# Mutating an antibody Fv against a DUF2541 family protein

The target was a DUF2541 family protein from Rhodobacterales, possibly just one domain of it.

Target sequence: MTRLTFSALILALLLPASQAAAAEDRRCRFELAIYTQSQPRKIRRSVVIDAERHKARVRVTRSGSWGADRQTLSNGIDVITFDTATTRETLRIRPTGHAQWDIQYKRPPAAKDHVKGYAGRCGDWRRKK

Starting Fv, numbered sequentially along each chain: VH: DVQLQESGPGLVKPSQSLSLTCSVTGYSLYSLFSWNWIRQFPGNKLEWMGYISSDGETYYNPSLKNRVSITRDTSKNQFFLKLNSVTAEDTARYYCTRSIFQIDYWGQGTLVTVSA VL: DIVMTQSQKFMSTSVGDRVSITCKASQNILNDLAWYQQKPGQSPKLLIYSAGNRYTGVPDRFTGSGSGTDFTLTINNMKSEDLADYFCQQGLQEPYTFGAGTKLELK

This is the structural model for those sequences.
């Protein structure tokens, strides 16, 4: 005498594909740090931006990496924004490659003379392979 | 410190061209800043006219694009405004400025009156 | 074009007051909002950049707040030297545009 057990149907379709690989990247070099009191200083800040549609990842060489939102304005400016624990950061890249990186502090920095942004240039978007 | 100084004629006749010079000291025009012309009308309304970037690229307010040009002489660390076919409505105080995110330096401004 | 609206053309105030000046953008400008002060006979001067950051030399009684479309400049403990015109300006995209200004006056 045997009892057949029904296996529960497998509904293992739990997870949508959560992240597509970035479709393109862009390499930037920031050559000036802009301060609130002192004059700009020459720097070397290398950045790679991976992007697909409205999402991006900003990678700063020897520093860190952050998930970001991306939009393109009607005049062709790409705007990439992300938050850290203490700042909101906005990168604007013009069609000519000129790039401006703004730092908005969530609380006033202790030092009156602090970095408020960076200026540099980016190459063209490259399709990833 | 960075200083910007406007110069040029204070009186211009209608239909002629307005030409102004901005002399910059304490910073090079080769930098990544934008170099703007901004005017302030009687009644205090401010209008951005355009800028020239460090690479010599220009952007103009569409309301003025047919009449305005901005040029530079990097060897003299100067940039220039030309506004063609002026009318009395172009009477204003003209400022030259520096910006990268927001305007951090303004010249003193020079009053230009357009009258017959 | 992005229209910047300062709905208060004039504000009457007294020394020691807390004053709030508003600015509204016709579309989202993120944090790309500056405030300028212009005293009679002077050029405008930068007070606040990136919506909430004080520029060099600006007293801490000036604070900026807001993001997106709605922005406020607040002056705590108003002083007679703060009687001026105040302008907001968006710098997100060309053409850059200014509010019409707010003039602070003594009562």
């Amino acid at each position: 005498m045997t009892r057949l057990t029904f296996s529960a149907l497998i509904l293992a379709l739990l997870l949508p594909a959560s992240q597509a690989a970035a479709a393109e990247d862009r390499r930037c070099r920031f050559e000036l740090a802009i301060y609130t009191q002192s004059q700009p200083r020459k720097i070397r800040r290398s950045v790679v931006i991976d992007a697909e549609r409205h999402k991006a990842r900003v990678r700063v060489t020897r520093s860190g990496s952050w998930g970001a939102d991306r939009q393109t304005l009607s005049n062709g400016i790409d705007v990439i924004t992300f938050d850290t624990a203490t700042t909101r950061e906005t990168l604007r890249i013009r069609p000519t490659g000129h790039a401006q990186w703004d730092i908005q502090y969530k609380r006033p920095p202790a030092a009156k003379d602090h970095v408020k942004g960076y200026a540099g240039r980016c190459g063209d978007w490259r399709r990833k392979k | 410190d960075v200083q910007l100084q406007e110069s040029g004629p204070g009186l211009v006749k209608p239909s002629q061209s307005l030409s102004l010079t901005c002399s910059v000291t304490g910073y090079s025009l080769y930098s990544l800043f934008s170099w703007n012309w901004i005017r302030q009308f009687p009644g205090n309304k401010l209008e951005w006219m355009g800028y020239i970037s460090s690479d010599g690229e220009t952007y103009y307010n569409p309301s003025l694009k047919n009449r305005v040009s901005i040029t530079r002489d990097t060897s003299k660390n100067q940039f220039f405004l030309k506004l063609n076919s002026v009318t009395a409505e172009d009477t204003a105080r003209y400022y030259c400025t520096r910006s990268i995110f927001q305007i951090d330096y303004w010249g003193q401004g020079t009053l230009v009156t357009v009258s017959a | 074009d992005i229209v910047m609206t300062q709905s208060q053309k004039f504000m009457s105030t007294s020394v020691g007051d807390r004053v709030s000046i508003t600015c509204k953008a016709s579309q989202n400008i993120l944090n790309d909002l500056a405030w300028y002060q212009q005293k009679p006979g002077q050029s405008p001067k930068l007070l606040i950049y990136s919506a909430g950051n004080r520029y060099t030399g600006v007293p801490d009684r000036f604070t900026g707040s807001g993001s997106g479309t709605d922005f406020t400049l607040t002056i705590n403990n108003m002083k007679s030297e703060d009687l001026a015109d105040y302008f907001c300006q968006q710098g997100l995209q060309e053409p850059y545009t200014f509010g019409a200004g707010t003039k602070l006056e003594l009562k």

All structures and binding outcomes here came from computation, and none was measured.

## Variant 1

With heavy-chain Ser34Phe and light-chain Gly52Asn, the complex was predicted to be tighter than with the starting Fv. In CDR-H1, Ser34 had made no lasting contact, whereas Phe34 packed against target His98, a reasonable partner for an aromatic ring. In CDR-L2, Gly52 had grazed target Gln104, and Asn52 only brushed Gln104 and Tyr105. The new packing was the more visible change, but neither mutation was tested alone. The pair became the baseline.

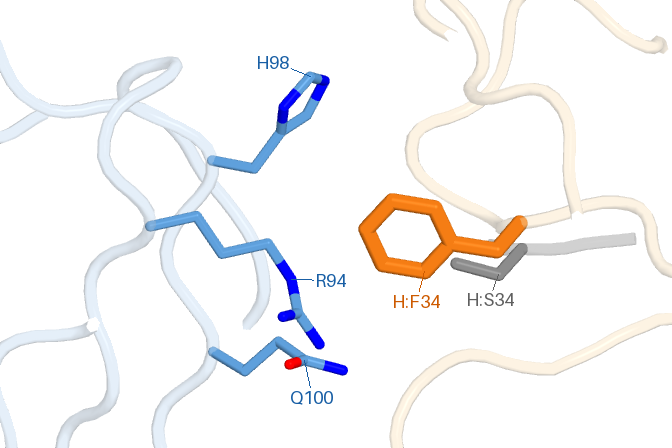
Heavy-chain Ser34Phe near target Arg94, His98 and Gln100, with the old side chain gray, the new one orange and target residues blue. Each close-up shows one of several predicted models, with close polar atoms joined by dashes; the text follows the consensus of the predictions, so the two can differ.

## Variant 2

When heavy-chain Phe33Gly and Asp55Phe were made, predicted binding went down. Phe33 had packed against target Leu32 and Pro40, a hydrophobic patch that glycine had no side chain to cover. In CDR-H2, Asp55 had formed a salt bridge with target Arg121, while Phe55 packed on Arg121 and His98 without pairing the charge. Either loss could have mattered, and the baseline stayed.

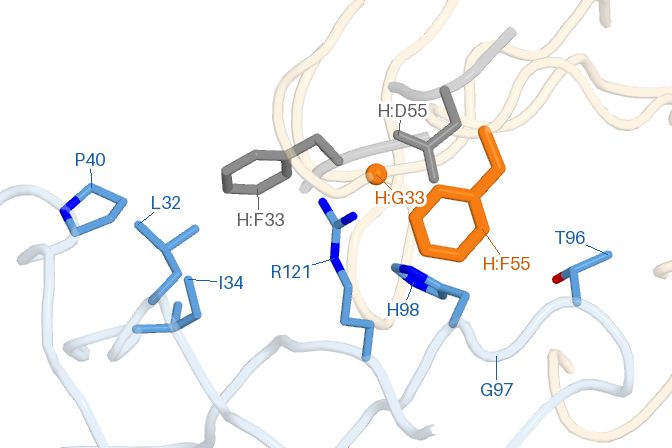
Heavy-chain Phe33Gly and Asp55Phe with target Leu32, Pro40, His98 and Arg121.

## Variant 3

For light-chain Leu30Phe and Leu92Gly, the computed change in binding was negligible. In CDR-L1, Phe30 packed on target Val79, which Leu30 had only skimmed. In CDR-L3, Gly92 gave up the leucine's packing on target Leu73. A hydrophobic gain may have offset a hydrophobic loss, or both may have been minor. Neither mutation was kept.

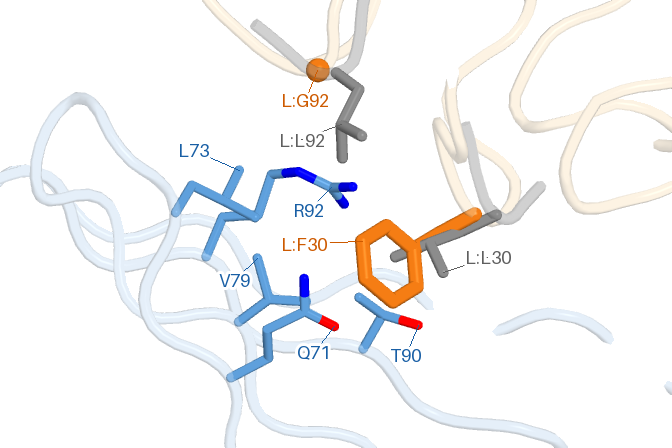
Light-chain Leu30Phe and Leu92Gly beside target Leu73 and Val79.

## Variant 4

The variant with heavy-chain Tyr27Pro and light-chain Tyr96Lys was expected to bind about as well as the baseline. Pro27 lost the tyrosine's packing on target Pro40. Lys96 replaced a hydrogen bond to target Arg94 with a positive charge close to that arginine. Both changes looked unfavorable, so the contacts did not explain the neutral result. The baseline was retained.

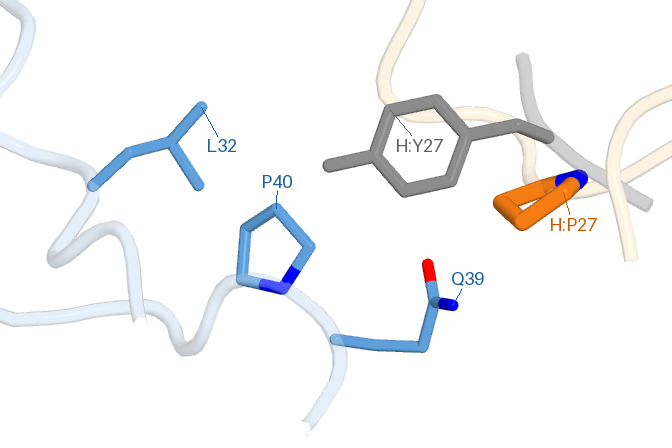
Heavy-chain Tyr27Pro near target Gln39 and Pro40.

## Variant 5

The complex bearing light-chain Asn53Lys and Leu92Asn was predicted to be far looser than the baseline. Asn53 had lightly touched target Ile103, and Leu92 had packed on target Leu73. The model could not place this variant reliably, so its contacts were unknown and the cause stayed uncertain. Losing the leucine alone seemed a poor explanation, since glycine had been tolerated there in variant 3. Both mutations were dropped.

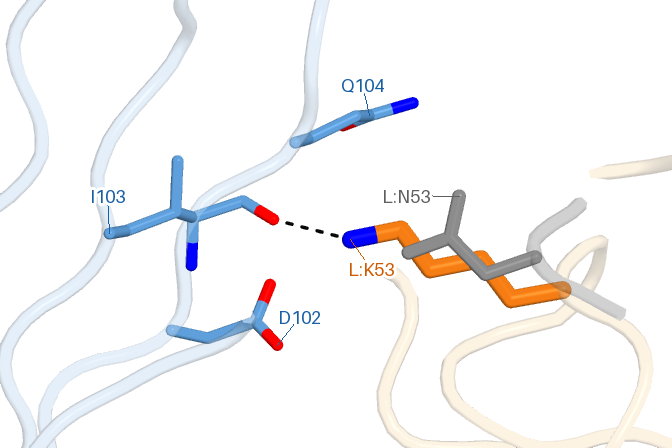
Light-chain Asn53Lys with target Asp102, Ile103 and Gln104.

## Variant 6

Making light-chain Leu30Ile and Asn31Tyr raised predicted binding. Ile30, like the leucine, made only glancing contacts. Asn31 had hydrogen-bonded to target Asp102 and Gln104. Tyr31 reached further, packing on target Arg88 and Gln104 and hydrogen-bonding to the backbone at Arg88, Thr90 and Asp102, as well as to the Thr90 and Asp102 side chains.

A broad ring tipped with a hydroxyl plausibly suited these polar strands, although the tyrosine was not tested separately. Both mutations entered the baseline.

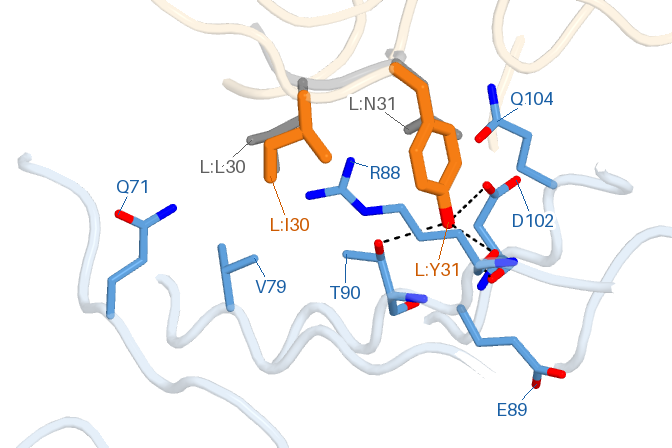
Light-chain Leu30Ile and Asn31Tyr among target Val79, Arg88, Thr90, Asp102 and Gln104.

## Variant 7

For light-chain Tyr31Asn and Asn52Gly, both returns to starting residues, the predicted change was a large decrease in binding. Asn31 merely grazed target Thr90, Asp102 and Gln104, and the tyrosine's hydrogen-bond network was gone. Asn52, which in this baseline packed on target Gln104 and bonded to the Tyr105 backbone, gave way to a glycine with no persistent contact. Both positions appeared to work on the same patch, so the pair probably left it poorly held. Tyr31 and Asn52 stayed.

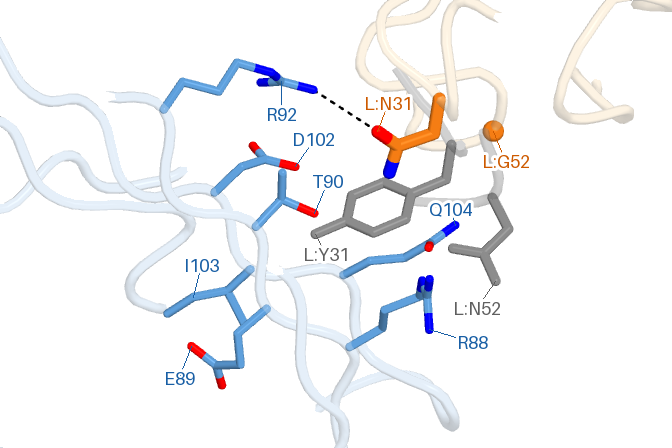
Light-chain Tyr31Asn and Asn52Gly with target Arg88, Thr90, Asp102 and Gln104.

## Variant 8

The light-chain Tyr31Asn and Asn52Ser variant was predicted to be less able to bind than the baseline. Asn31 and Ser52 each hydrogen-bonded to target Gln104, but neither replaced the tyrosine's hold on target Arg88 and Thr90. The drop was smaller than in variant 7, which differed only at position 52, suggesting that a polar side chain there was worth having. The baseline did not change.

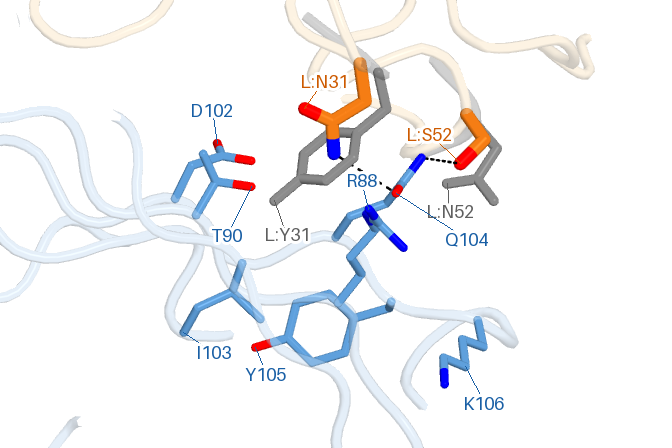
Light-chain Tyr31Asn and Asn52Ser with target Arg88, Thr90, Gln104 and Tyr105.

## Variant 9

With heavy-chain Glu57Asp and Phe101Leu, the modelled complex was tighter than the baseline. Asp57 kept the negative charge and only skimmed target Thr96 and His98. In CDR-H3, Leu101 retained packing on target Asp102, Lys116 and Gly117 but lost the phenylalanine's contacts with Ile34, Gln100 and Trp101. Neighboring heavy-chain Ile100 picked up target Ile34. The smaller side chain may have let the loop settle better, though the contacts gave no clear reason. Both mutations were carried forward.

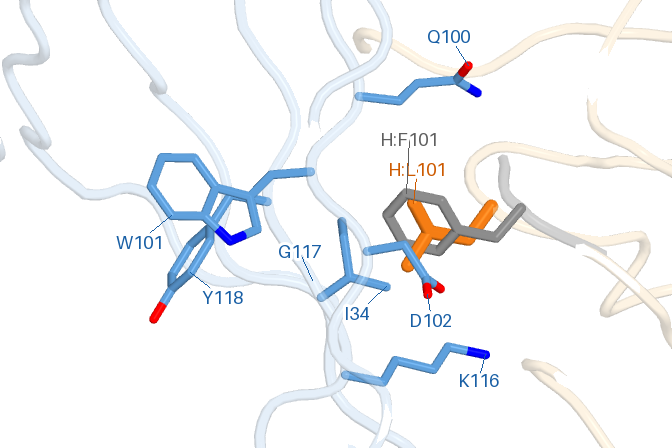
Heavy-chain Phe101Leu among target Ile34, Gln100, Asp102, Lys116 and Gly117.

## Variant 10

Introducing heavy-chain Gln102Phe and light-chain Gly91Asn lowered predicted binding. Gln102 had brushed target Lys116, whereas Phe102 found no stable partner. Asn91 kept the glycine's backbone hydrogen bond to target Arg92. Elsewhere, light-chain Tyr31 lost its bonds to the target backbone at Thr90 and Asp102, so the cost may have been indirect. The pair was discarded.

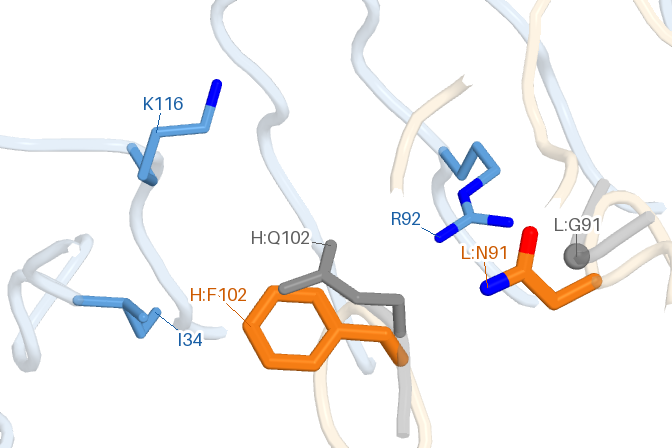
Heavy-chain Gln102Phe and light-chain Gly91Asn near target Arg92 and Lys116.

## Variant 11

The computed effect of heavy-chain Ser31Lys and Ser54Tyr was a steep fall in binding. Neither serine nor lysine at position 31 engaged the target steadily. Tyr54 packed on target His98, which Ser54 had only grazed, but heavy-chain Phe34 and Tyr51 both lost contact with target Arg94. The bulky ring may have displaced its neighbors, and added positive charge may have suited this arginine-rich face poorly. The baseline stood.

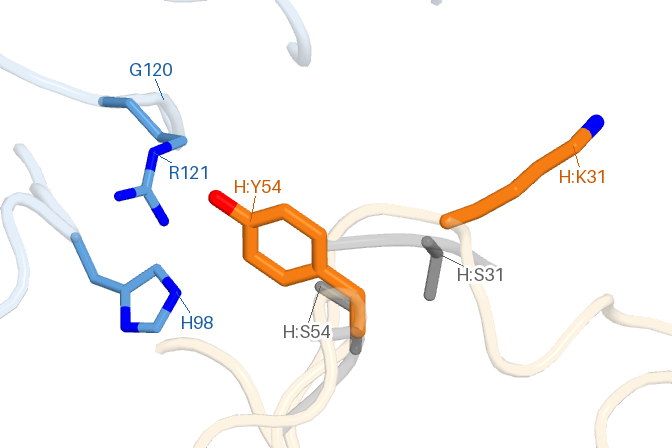
Heavy-chain Ser31Lys and Ser54Tyr near target His98 and Arg121.

## Variant 12

The variant carrying heavy-chain Leu32Asp and light-chain Gly91Asn was expected to bind less well than the baseline. The heavy-chain leucine had packed against target Leu32, Ala119 and Arg121. Aspartate, shorter and charged, hardly reached this largely nonpolar spot, which was the likelier problem because Asn91 again preserved the backbone bond to target Arg92. Separately, light-chain Asp32 ended up near the like-charged target Asp102. Neither mutation was adopted.

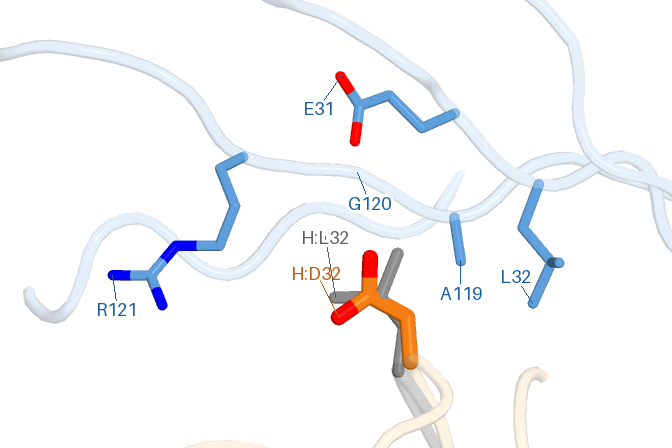
Heavy-chain Leu32Asp facing target Leu32, Ala119, Gly120 and Arg121.

## Variant 13

The complex with light-chain Tyr31Lys and Tyr49Thr was predicted to be much looser than the baseline. Lys31 kept only the packing on target Gln104, losing the tyrosine's hydrogen bonds. Framework Tyr49 had packed on target Thr36 and Lys116 and bonded to His114, while Thr49 just hydrogen-bonded to Lys116. Neither replacement could offer a ring's flat surface, which probably contributed. Both tyrosines remained.

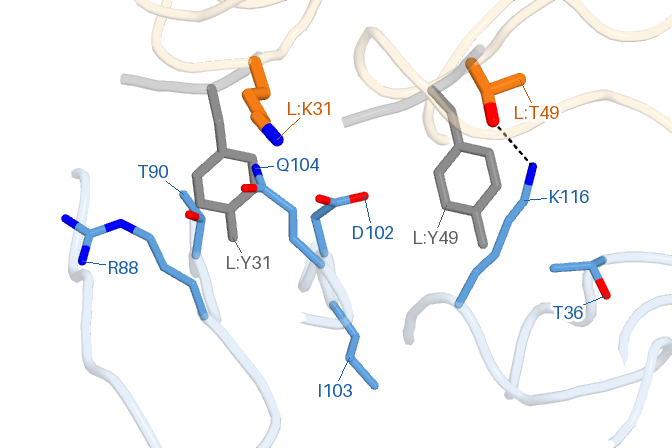
Light-chain Tyr31Lys and Tyr49Thr with target Thr36, Arg88, Thr90, Gln104 and Lys116.

## Variant 14

When light-chain Asp32Leu and Gly91Asn were made, predicted binding went up. Asp32 had formed a salt bridge with target Arg92, whereas Leu32 packed against both Arg92 and target Asp102. Heavy-chain Gln102 also gained a hydrogen bond to that aspartate. Asn91 still bonded to Arg92 through its backbone.

Removing a negative charge near target Asp102 may have outweighed the lost salt bridge. Gly91Asn had appeared in variants 10 and 12 without a predicted benefit, which pointed toward the leucine without isolating it. Both mutations joined the baseline.

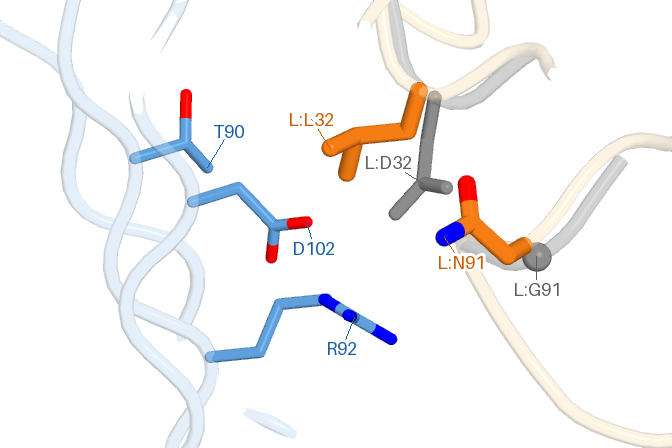
Light-chain Asp32Leu and Gly91Asn beside target Thr90, Arg92 and Asp102.

## Variant 15

For heavy-chain Leu32Gly and Gln102Tyr, the predicted change in binding was a decrease. Gly32 only grazed the patch around target Leu32 and Ala119 that the leucine had covered. Gln102 had by now been hydrogen-bonding to target Asp102 and Lys116, and Tyr102 made no lasting contact. An amide can both donate and accept hydrogen bonds, which probably suited that oppositely charged pair. The baseline was kept.

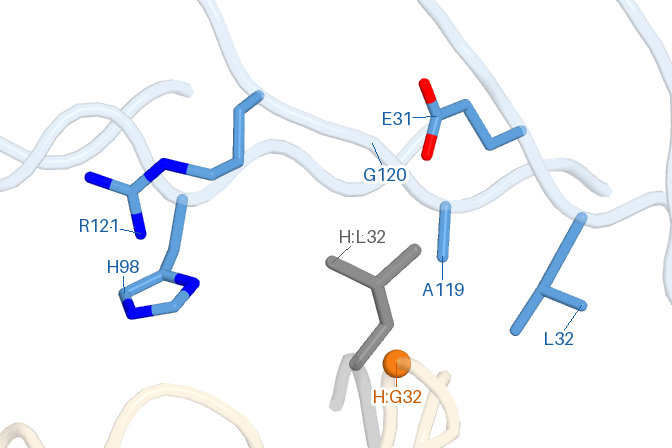
Heavy-chain Leu32Gly facing target Leu32, Ala119, Gly120 and Arg121.

## Variant 16

The light-chain Ala51Gly and Tyr55Ser variant was modelled as binding about as well as the baseline. Gly51 lost a faint contact with target Gln104. Ser55 lost the tyrosine's packing on target Thr36 and Lys116 and its bond to the Thr36 backbone. Adjacent light-chain Thr56 gained bonds to the target backbone at Thr36 and Gln37, perhaps compensating. The mutations were not kept.

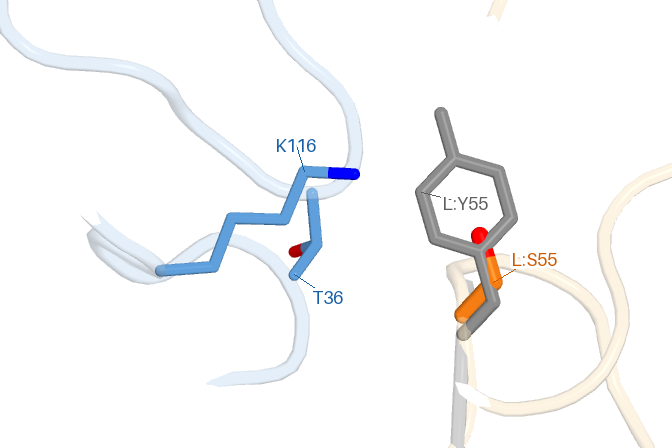
Light-chain Tyr55Ser near target Thr36 and Lys116.

## The final design

Variant 14 was the best overall, predicted to bind far better than the starting Fv and with a confidently modelled interface. It carried heavy-chain Ser34Phe, Glu57Asp and Phe101Leu, plus light-chain Leu30Ile, Asn31Tyr, Asp32Leu, Gly52Asn and Gly91Asn.

Final sequence: VH: DVQLQESGPGLVKPSQSLSLTCSVTGYSLYSLFFWNWIRQFPGNKLEWMGYISSDGDTYYNPSLKNRVSITRDTSKNQFFLKLNSVTAEDTARYYCTRSILQIDYWGQGTLVTVSA VL: DIVMTQSQKFMSTSVGDRVSITCKASQNIIYLLAWYQQKPGQSPKLLIYSANNRYTGVPDRFTGSGSGTDFTLTINNMKSEDLADYFCQQNLQEPYTFGAGTKLELK

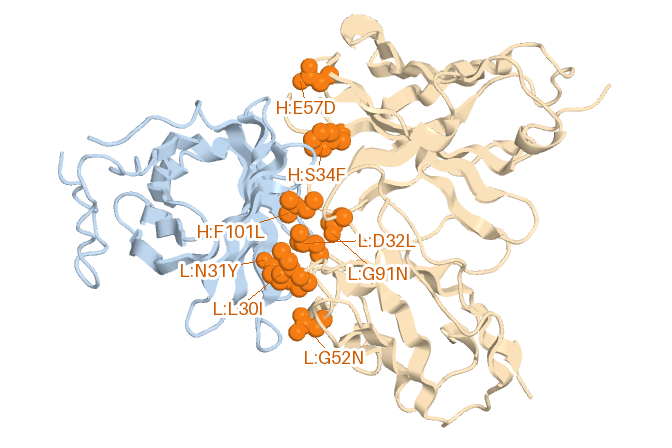
The final complex, with the target pale blue, the binder pale orange and side chains that differ from the start as orange spheres.

## What the predictions favored for this target

Mutations always came in pairs, so these preferences were inferences. The best supported was tyrosine at light-chain 31, packing and hydrogen-bonding across target Arg88, Thr90, Asp102 and Gln104. Around it, the predictions favored light-chain Leu32 against target Arg92 and Asp102, a small polar residue at light-chain 52 beside target Gln104, and light-chain Tyr49 over target Thr36 and Lys116.

On the heavy chain, they favored hydrophobic side chains at 32 and 33 for target Leu32, Pro40 and Ala119, Phe34 against target His98, and Leu101 beside target Gly117. Polar partners were preferred at Asp55, for target Arg121, and Gln102, for target Asp102 and Lys116.

The changes to avoid were replacing light-chain Tyr31, stripping the hydrophobic side chains from heavy-chain 32 and 33, and putting aromatics at heavy-chain 54, 55 or 102. Added lysine also looked risky on this basic surface, as it never improved predicted binding and featured in most of the steepest drops.